# Designing a minibinder against a NIPSNAP family protein

The target is a NIPSNAP family protein from Planctomycetota, possibly a single domain of it. Its binding site combines a helical surface, an exposed strand and the loop leading into that strand.

Target sequence: MKKMKRQIGLLCLTIMAGLWIVSETRVHADDHETKVSDQAEGPHYFEQRIYTTADGKLPNLHARFRNHTNYLFVKHGMQLIGYWTPTDKPNTLIYMLAYPSKEARAASWKAFMADPEWQKVWAESKEKAGGPIVTKVEEIFMTPTDYSPQR

Starting binder, 72 residues: SLKEFLESLFPNVEVIIEDDGGLLDVRLIDKDTGDVTAFEIYVNDDGDVKLNQEAFTPEEIKKIKEYVKKEQ

In silico complex, binder last:
């Protein structure tokens, strides 16, 4: 441990100084950039959505999200941040999504809304509920602060 | 315009529409309370109108889709 730690430290400093210029060029052109570029870099574009349901339909909304909507959001490039119910309001779901950018949000929503699987789920869930589930939607678009754990 | 059409369809509402790359972000604002509800409209490559608002009646959805399709 001590012997290997000192040798690695010295070799890393020498290699990093000598290869820093070459490694930075190769890393920029290398497969590393391919894997990193497939993942969104921060800061992300965030959206809080507040759904108010018809009386007694919050369980229907929970089931639709748990069994279908969350999967379909991820399928279409939306990042799931969290889902909450307020402590002082009935019939309410608050949730937050993240996107790589505002433009990516538009693309993700268009793809999601066009998905035949979503269209079927949406129609069937309303029919099973005996009518509309969500009666009001509020949105807040947000950029993270530098102290936010989610960026 | 879609704004004027929606304002005629829903009494006492101001409509704000933002076009974000073909996704229309629509906000309906009650003029008395300031309450806001939102939804999205998208026209796909086949000319089909997609709309993600559950609270509209079937007749309201039909009128909105017909108007948007006519304006294609």
């Amino acid at each position: 441990m001590k012997k290997m730690k000192r040798q690695i430290g010295l070799l890393c400093l020498t290699i990093m100084a000598g290869l820093w210029i070459v490694s930075e060029t190769r890393v920029h052109a290398d497969d590393h950039e391919t894997k990193v570029s497939d993942q969104a870099e921060g800061p992300h574009y965030f959206e809080q959505r507040i759904y108010t349901t018809a009386d007694g339909k919050l369980p229907n909304l929970h089931a639709r999200f748990r069994n279908h909507t969350n999967y379909l959001f991820v399928k279409h490039g939306m990042q799931l941040i969290g889902y909450w119910t307020p402590t002082d309001k009935p019939n309410t779901l608050i949730y937050m999504l993240a996107y790589p950018s505002k433009e990516a949000r538009a693309a993700s929503w268009k793809a999601f809304m066009a998905d035949p699987e979503w269209q079927k789920v949406w129609a069937e869930s309303k029919e099973k509920a005996g009518g509309p589930i969500v009666t009001k939607v509020e949105e807040i678009f947000m950029t993270p602060t530098d102290y936010s754990p989610q960026r | 315009s879609l704004k004027e059409f929606l304002e005629s369809l829903f009494p006492n509402v101001e409509v704000i529409i933002e076009d974000d790359g073909g996704l229309l972000d629509v906000r309906l604002i009650d003029k008395d309370t300031g309450d806001v509800t939102a939804f999205e409209i998208y026209v796909n490559d086949d000319g089909d109108v997609k709309l993600n608002q559950e609270a509209f009646t079937p007749e309201e959805i039909k009128k909105i889709k017909e108007y948007v399709k006519k304006e294609q």

The binder's third strand pairs with the target's strand at V137, while neighbouring binder strands face the target's helical stretch from K102 to M113. Each variant edits the baseline, meaning the best binder so far. All structures and outcomes here are computed, not measured, and real binding may differ.

1. Should K50N be avoided? Not necessarily; it is predicted to be neutral. On the binder's fourth strand, asparagine rests against target M113 as lysine does, and adds a hydrogen bond to target Q119. The new bond brings no clear benefit, so the starting design remains the baseline.

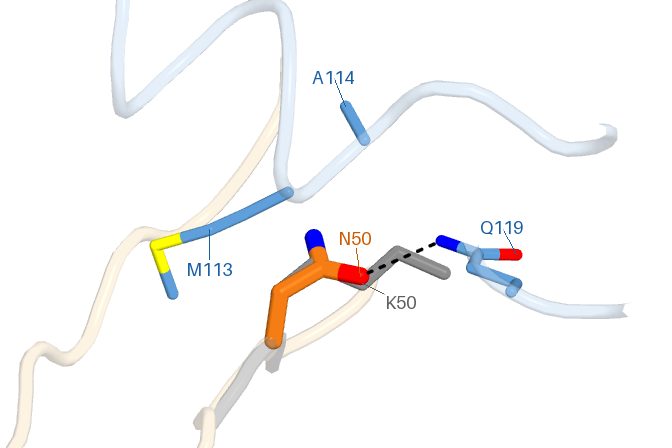
K50N is shown with the old side chain in gray, the new one in orange, and target M113, A114 and Q119 in blue. Only one of the repeated predictions is pictured each time, with dashes for its possible hydrogen bonds; the text follows the consensus of the predictions, so the two can differ.

2. Does T37N reduce the binder's affinity for the target? No, it raises predicted affinity. Threonine on the third strand lies against target K136 and hydrogen-bonds to the backbone of target V137. Asparagine keeps these contacts and also bonds to the backbone of target T135, which probably secures the strand pairing. Binder A38 gains packing against target V137, and T37N joins the baseline.

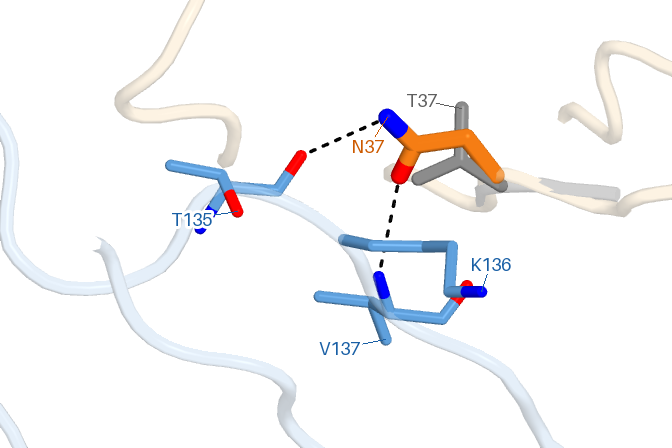
T37N appears beside target T135, K136 and V137.

3. True or false: K50M/E54R makes the design a weaker binder. True, it is predicted to be far weaker. Methionine contacts target M113 and A114. In a binder loop, E54 gives up a salt bridge to target R64 and hydrogen bonds to target W122 and the backbone of I133 and V134. Its arginine replacement sits near the target's positive R49, and the binder shifts position.

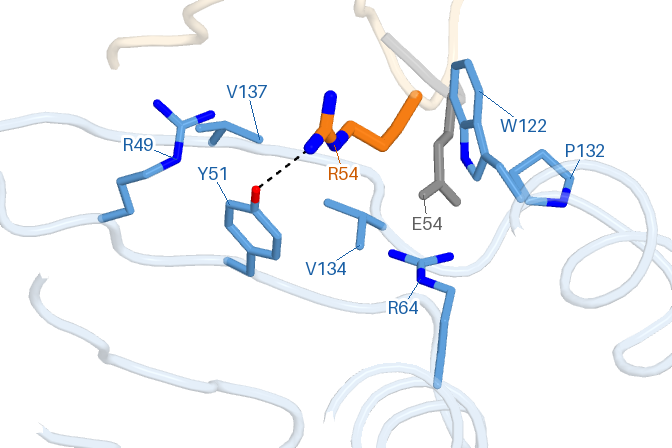
E54R is shown among target R49, R64, W122, V134 and V137.

4. Should E54R on its own be avoided? Yes, predicted binding drops sharply, and the binder can no longer be placed reliably. This edit is therefore enough to cause a large loss without K50M. A longer, positive side chain presumably cannot use the polar partners that surround glutamate.

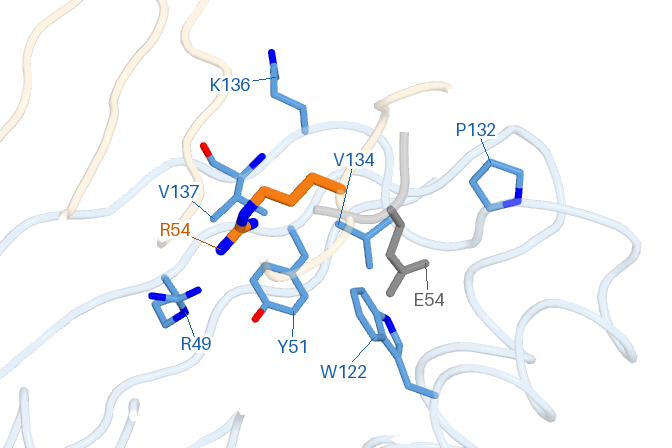
E54R is overlaid on the baseline pose near target R49, W122 and V134.

5. Does E40D reduce affinity? No, it leaves predicted affinity about as it is. The shorter third-strand side chain still touches target M113 but loses salt bridges to target R49 and R105, and binder L23 and A38 lose some packing. It also withdraws from the target's negative E47 and E139, so reduced repulsion may offset the losses. The baseline keeps E40.

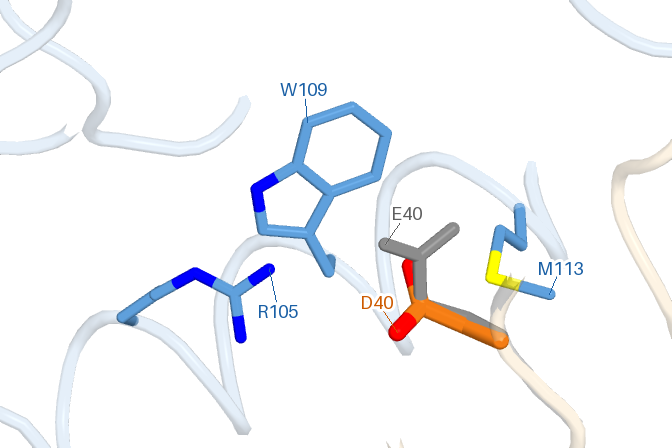
E40D appears near target R105, W109 and M113, with the old binder overlaid on the new pose.

6. True or false: R27N weakens binding. False; modelled binding barely shifts. Arginine on the second strand only grazes target E139 and F141, and asparagine makes no lasting contact, which suggests a peripheral position. Binder L23 loses its contact with target W109 at no evident cost. The edit is not kept.

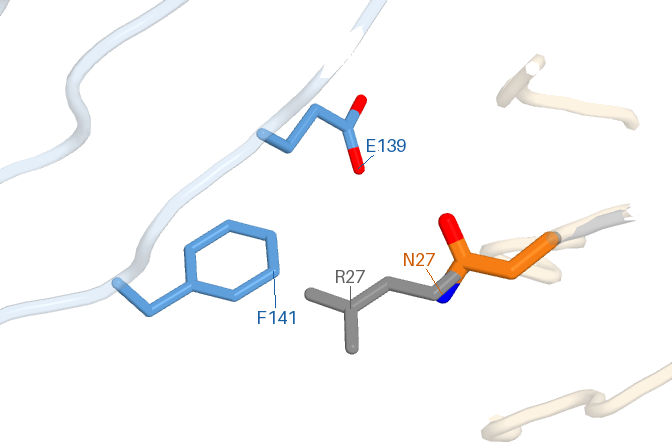
R27N is shown with target E139 and F141.

7. Should E54H be avoided? Yes, expected binding falls steeply. Histidine still lies against target W122 and V134, but lacks glutamate's hydrogen bonds and its salt bridge to target R64. Together with E54R, this suggests that filling the space is not enough without those polar interactions.

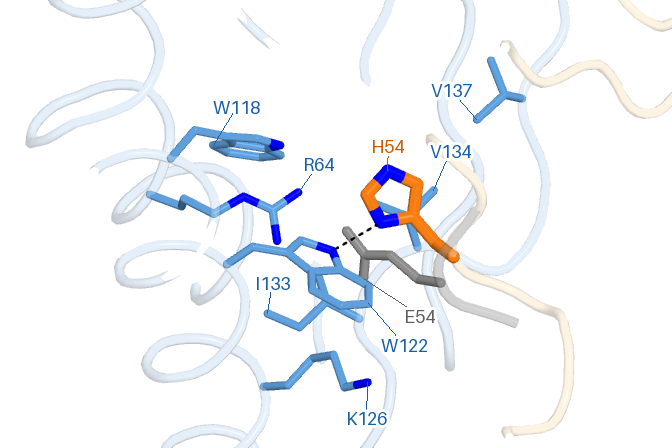
E54H sits among target R64, W122, K126, I133 and V134.

8. Does E40P reduce affinity? Yes, it greatly reduces predicted affinity, and no dependable bound arrangement emerges. Losing the salt bridges to target R49 and R105 is unlikely to be the whole cause, since E40D loses them too. Proline restricts the backbone and lacks an amide hydrogen, so it probably distorts the strand that pairs with the target.

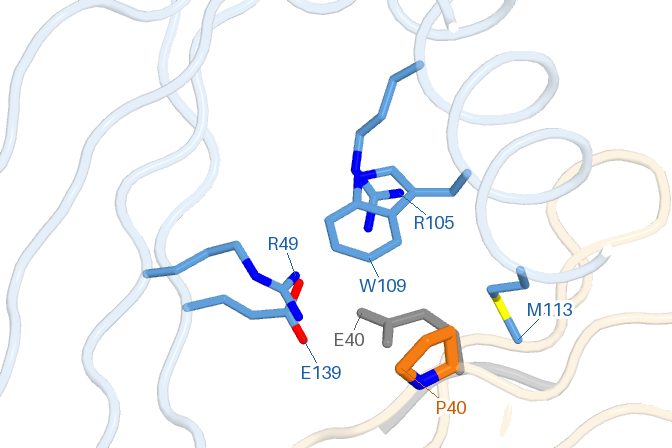
E40P is overlaid on the baseline pose beside target R49, R105, W109 and M113.

9. True or false: K50E makes the design a weaker binder. False; its predicted binding hardly moves. Lysine only brushes target M113 in the baseline, and glutamate is just as loosely engaged with target M113 and Q119. Charge seems to matter little here, and the baseline is unchanged.

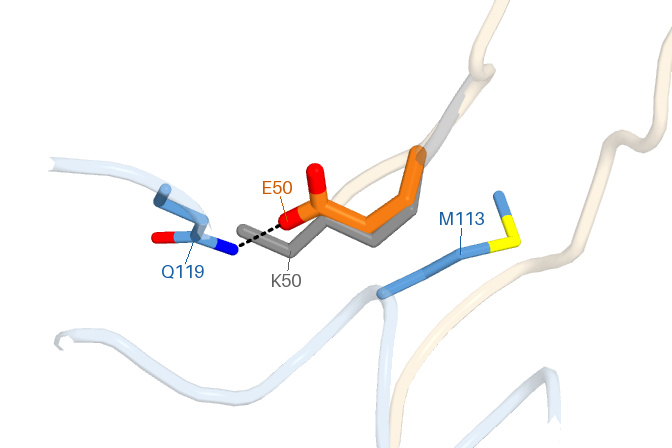
K50E appears with target M113 and Q119.

10. Should A38R be avoided? Yes, predicted binding drops. This third-strand position keeps its backbone hydrogen bond to target V137, and arginine even adds a salt bridge to target E139 and packing against E138. However, it brings positive charge close to target R49 and R105, which may outweigh those gains.

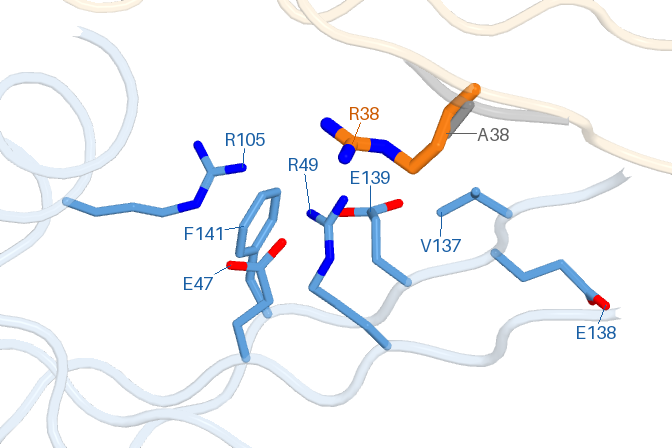
A38R is shown with target R49, R105, V137, E138 and E139.

11. Does V36T/Y42G reduce affinity? Yes, computed affinity falls a long way, and the binder's placement becomes uncertain. Both positions lie on the third strand, where V36 skims target K136, V137 and E138, and Y42 leans on target K110. Glycine removes the aromatic ring and may loosen the strand, but neither edit is tested alone.

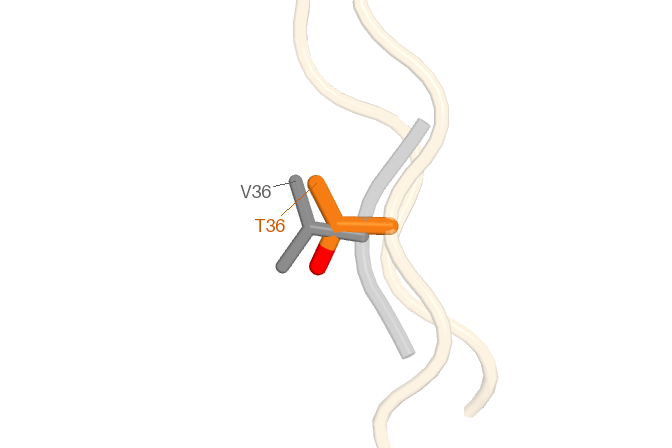
V36T is overlaid on the baseline pose, with no target residue close enough to draw.

12. True or false: E18P weakens binding. True, modelled binding becomes much weaker. Proline on the first strand removes the salt bridge to target K102. The binder shifts, its D20 leaves target K102, and its G21 loses a backbone hydrogen bond to target K110. Both the missing charge and a disturbed strand could contribute.

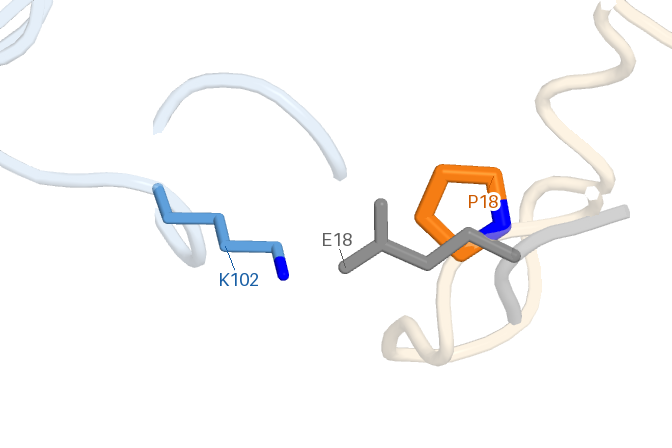
E18P appears beside target K102.

13. Should L23R be avoided? Yes, predicted binding drops heavily, leaving no trustworthy model of the complex. Leucine on the second strand nestles against target A106, W109 and K110. Arginine probably fits poorly because it puts a long, charged side chain on a largely nonpolar patch bordered by positive residues.

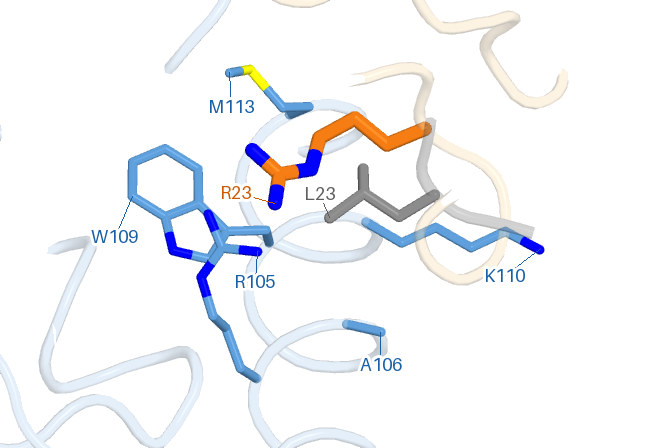
L23R is overlaid on the baseline pose near target R105, A106, W109 and K110.

14. Does N37H/I41V reduce affinity? Yes, the predicted reduction is large. Histidine keeps the contact with target K136 and the bond to the V137 backbone, but loses the bond to target T135. Further along the third strand, valine gives up isoleucine's faint contact with target M113. These modest changes do not fully explain the loss, and the edits cannot be separated.

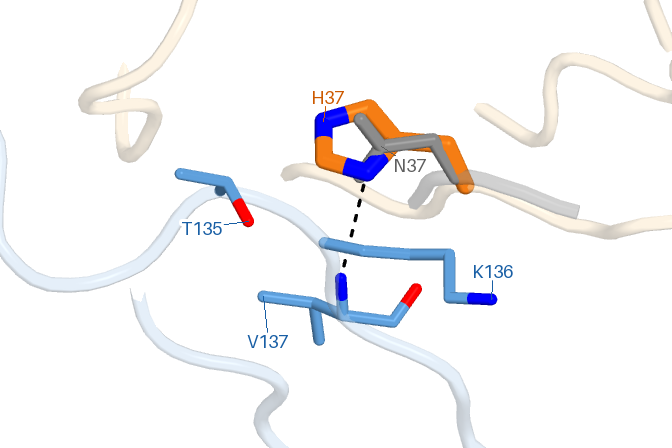
N37H is shown beside target T135, K136 and V137.

15. True or false: K50N weakens binding when the baseline carries T37N. False; again, predicted binding barely shifts. Asparagine turns a glancing contact with target M113 into closer packing and hydrogen-bonds to target Q119. That bond may be worth little more than the bonds to water it replaces. The baseline keeps K50.

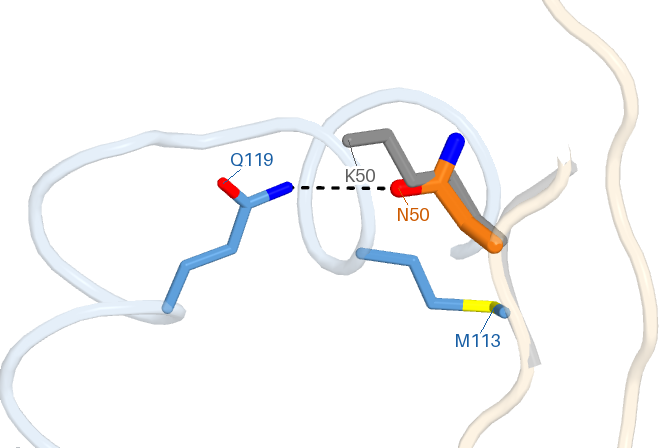
K50N appears next to target M113 and Q119.

16. Should D20T be avoided? No, it boosts predicted binding. In the baseline, this first-strand aspartate touches target K102 and forms a salt bridge with target R105. Threonine gives up the bridge and packs against target K102, E103 and A106. Broader contact with the helix and threonine's preference for strands may both help. D20T is carried forward.

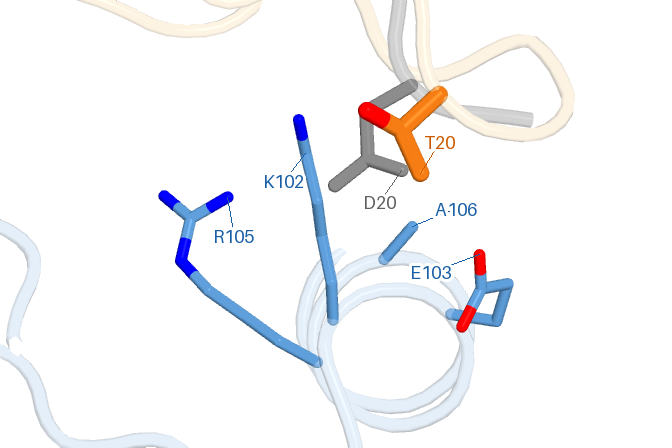
D20T is shown with target K102, E103, R105 and A106.

17. Does K50F/N52H reduce affinity? No, expected affinity stays about the same. Phenylalanine settles against target M113, A114 and Q119, while histidine in the adjoining loop keeps target M113 and adds W109 and W118. Meanwhile, binder Y42 loses its bond to the target's K110 backbone and its contact with M113, and binder E54 leaves target P132. Gains and losses may cancel, and the pair is not kept.

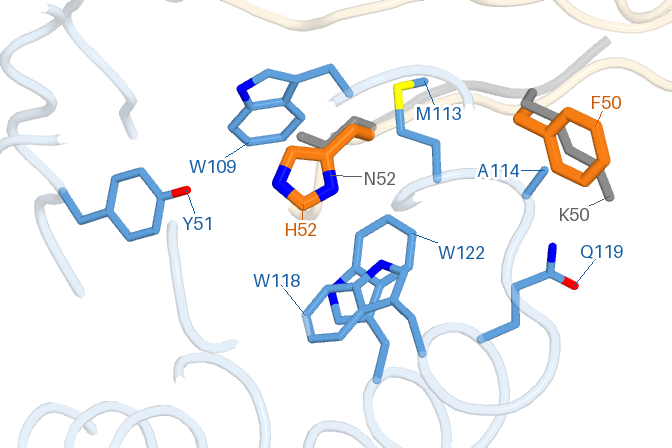
K50F/N52H appears among target W109, M113, A114, W118 and Q119.

18. True or false: E40M/K50F makes the design a weaker binder. False, it is predicted to become a stronger one. Methionine packs against target W109 and M113, shedding both glutamate's salt bridges and its closeness to target E47 and E139. Phenylalanine covers target M113 and A114, although binder Y42 again loses its hydrogen bond and its contact with target M113. Nonpolar packing on the helix plausibly explains the gain, but neither edit is isolated. Both join the baseline.

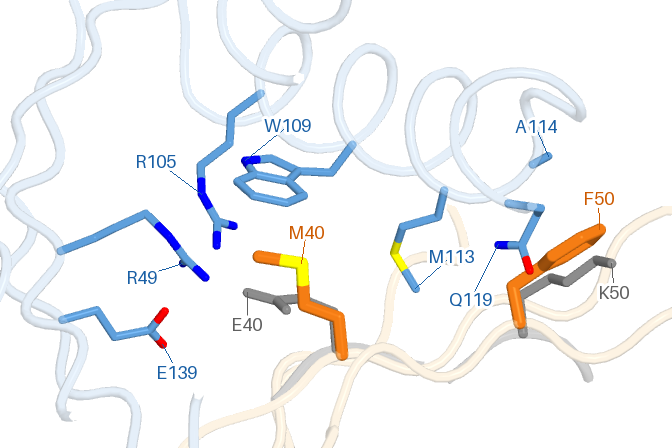
E40M/K50F is shown with target R49, R105, W109, M113, A114 and E139.

The best design overall carries D20T/T37N/E40M/K50F. It is predicted to bind far better than the starting design, and its interface is modelled with confidence.

Final binder: SLKEFLESLFPNVEVIIEDTGGLLDVRLIDKDTGDVNAFMIYVNDDGDVFLNQEAFTPEEIKKIKEYVKKEQ

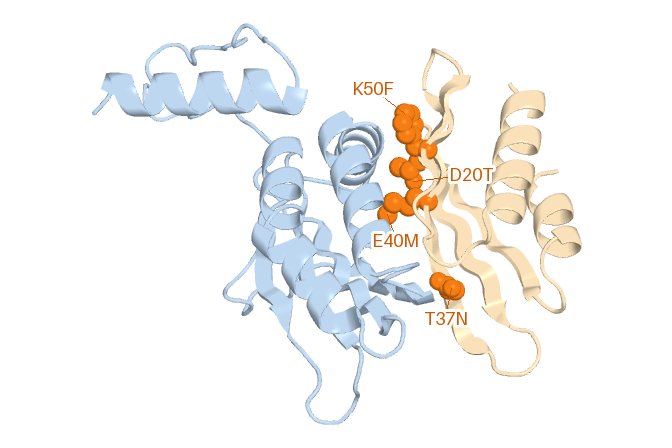
The whole final complex shows the target in pale blue and the binder in pale orange, with the D20T/T37N/E40M/K50F side chains as orange spheres.

For this target, the predictions favor a binder strand paired with the exposed target strand. Asparagine at binder position 37 reaches the backbone of target T135 and V137, with a small, uncharged residue beside it at 38. They also favor glutamate at binder position 54, engaging target R64, W122 and the nearby loop backbone, and keeping binder E18 opposite target K102.

Along the target helix, the preferred binder has threonine at 20, leucine at 23, and methionine at 40 together with phenylalanine at 50, covering target A106, W109, M113 and A114. Binder Y42 is probably worth retaining, while position 27 tolerates asparagine and position 50 accepts varied side chains. The predictions argue against proline at binder strand positions 18 and 40, arginine at 23 or 38, and trading the glutamate at 54 for arginine or histidine.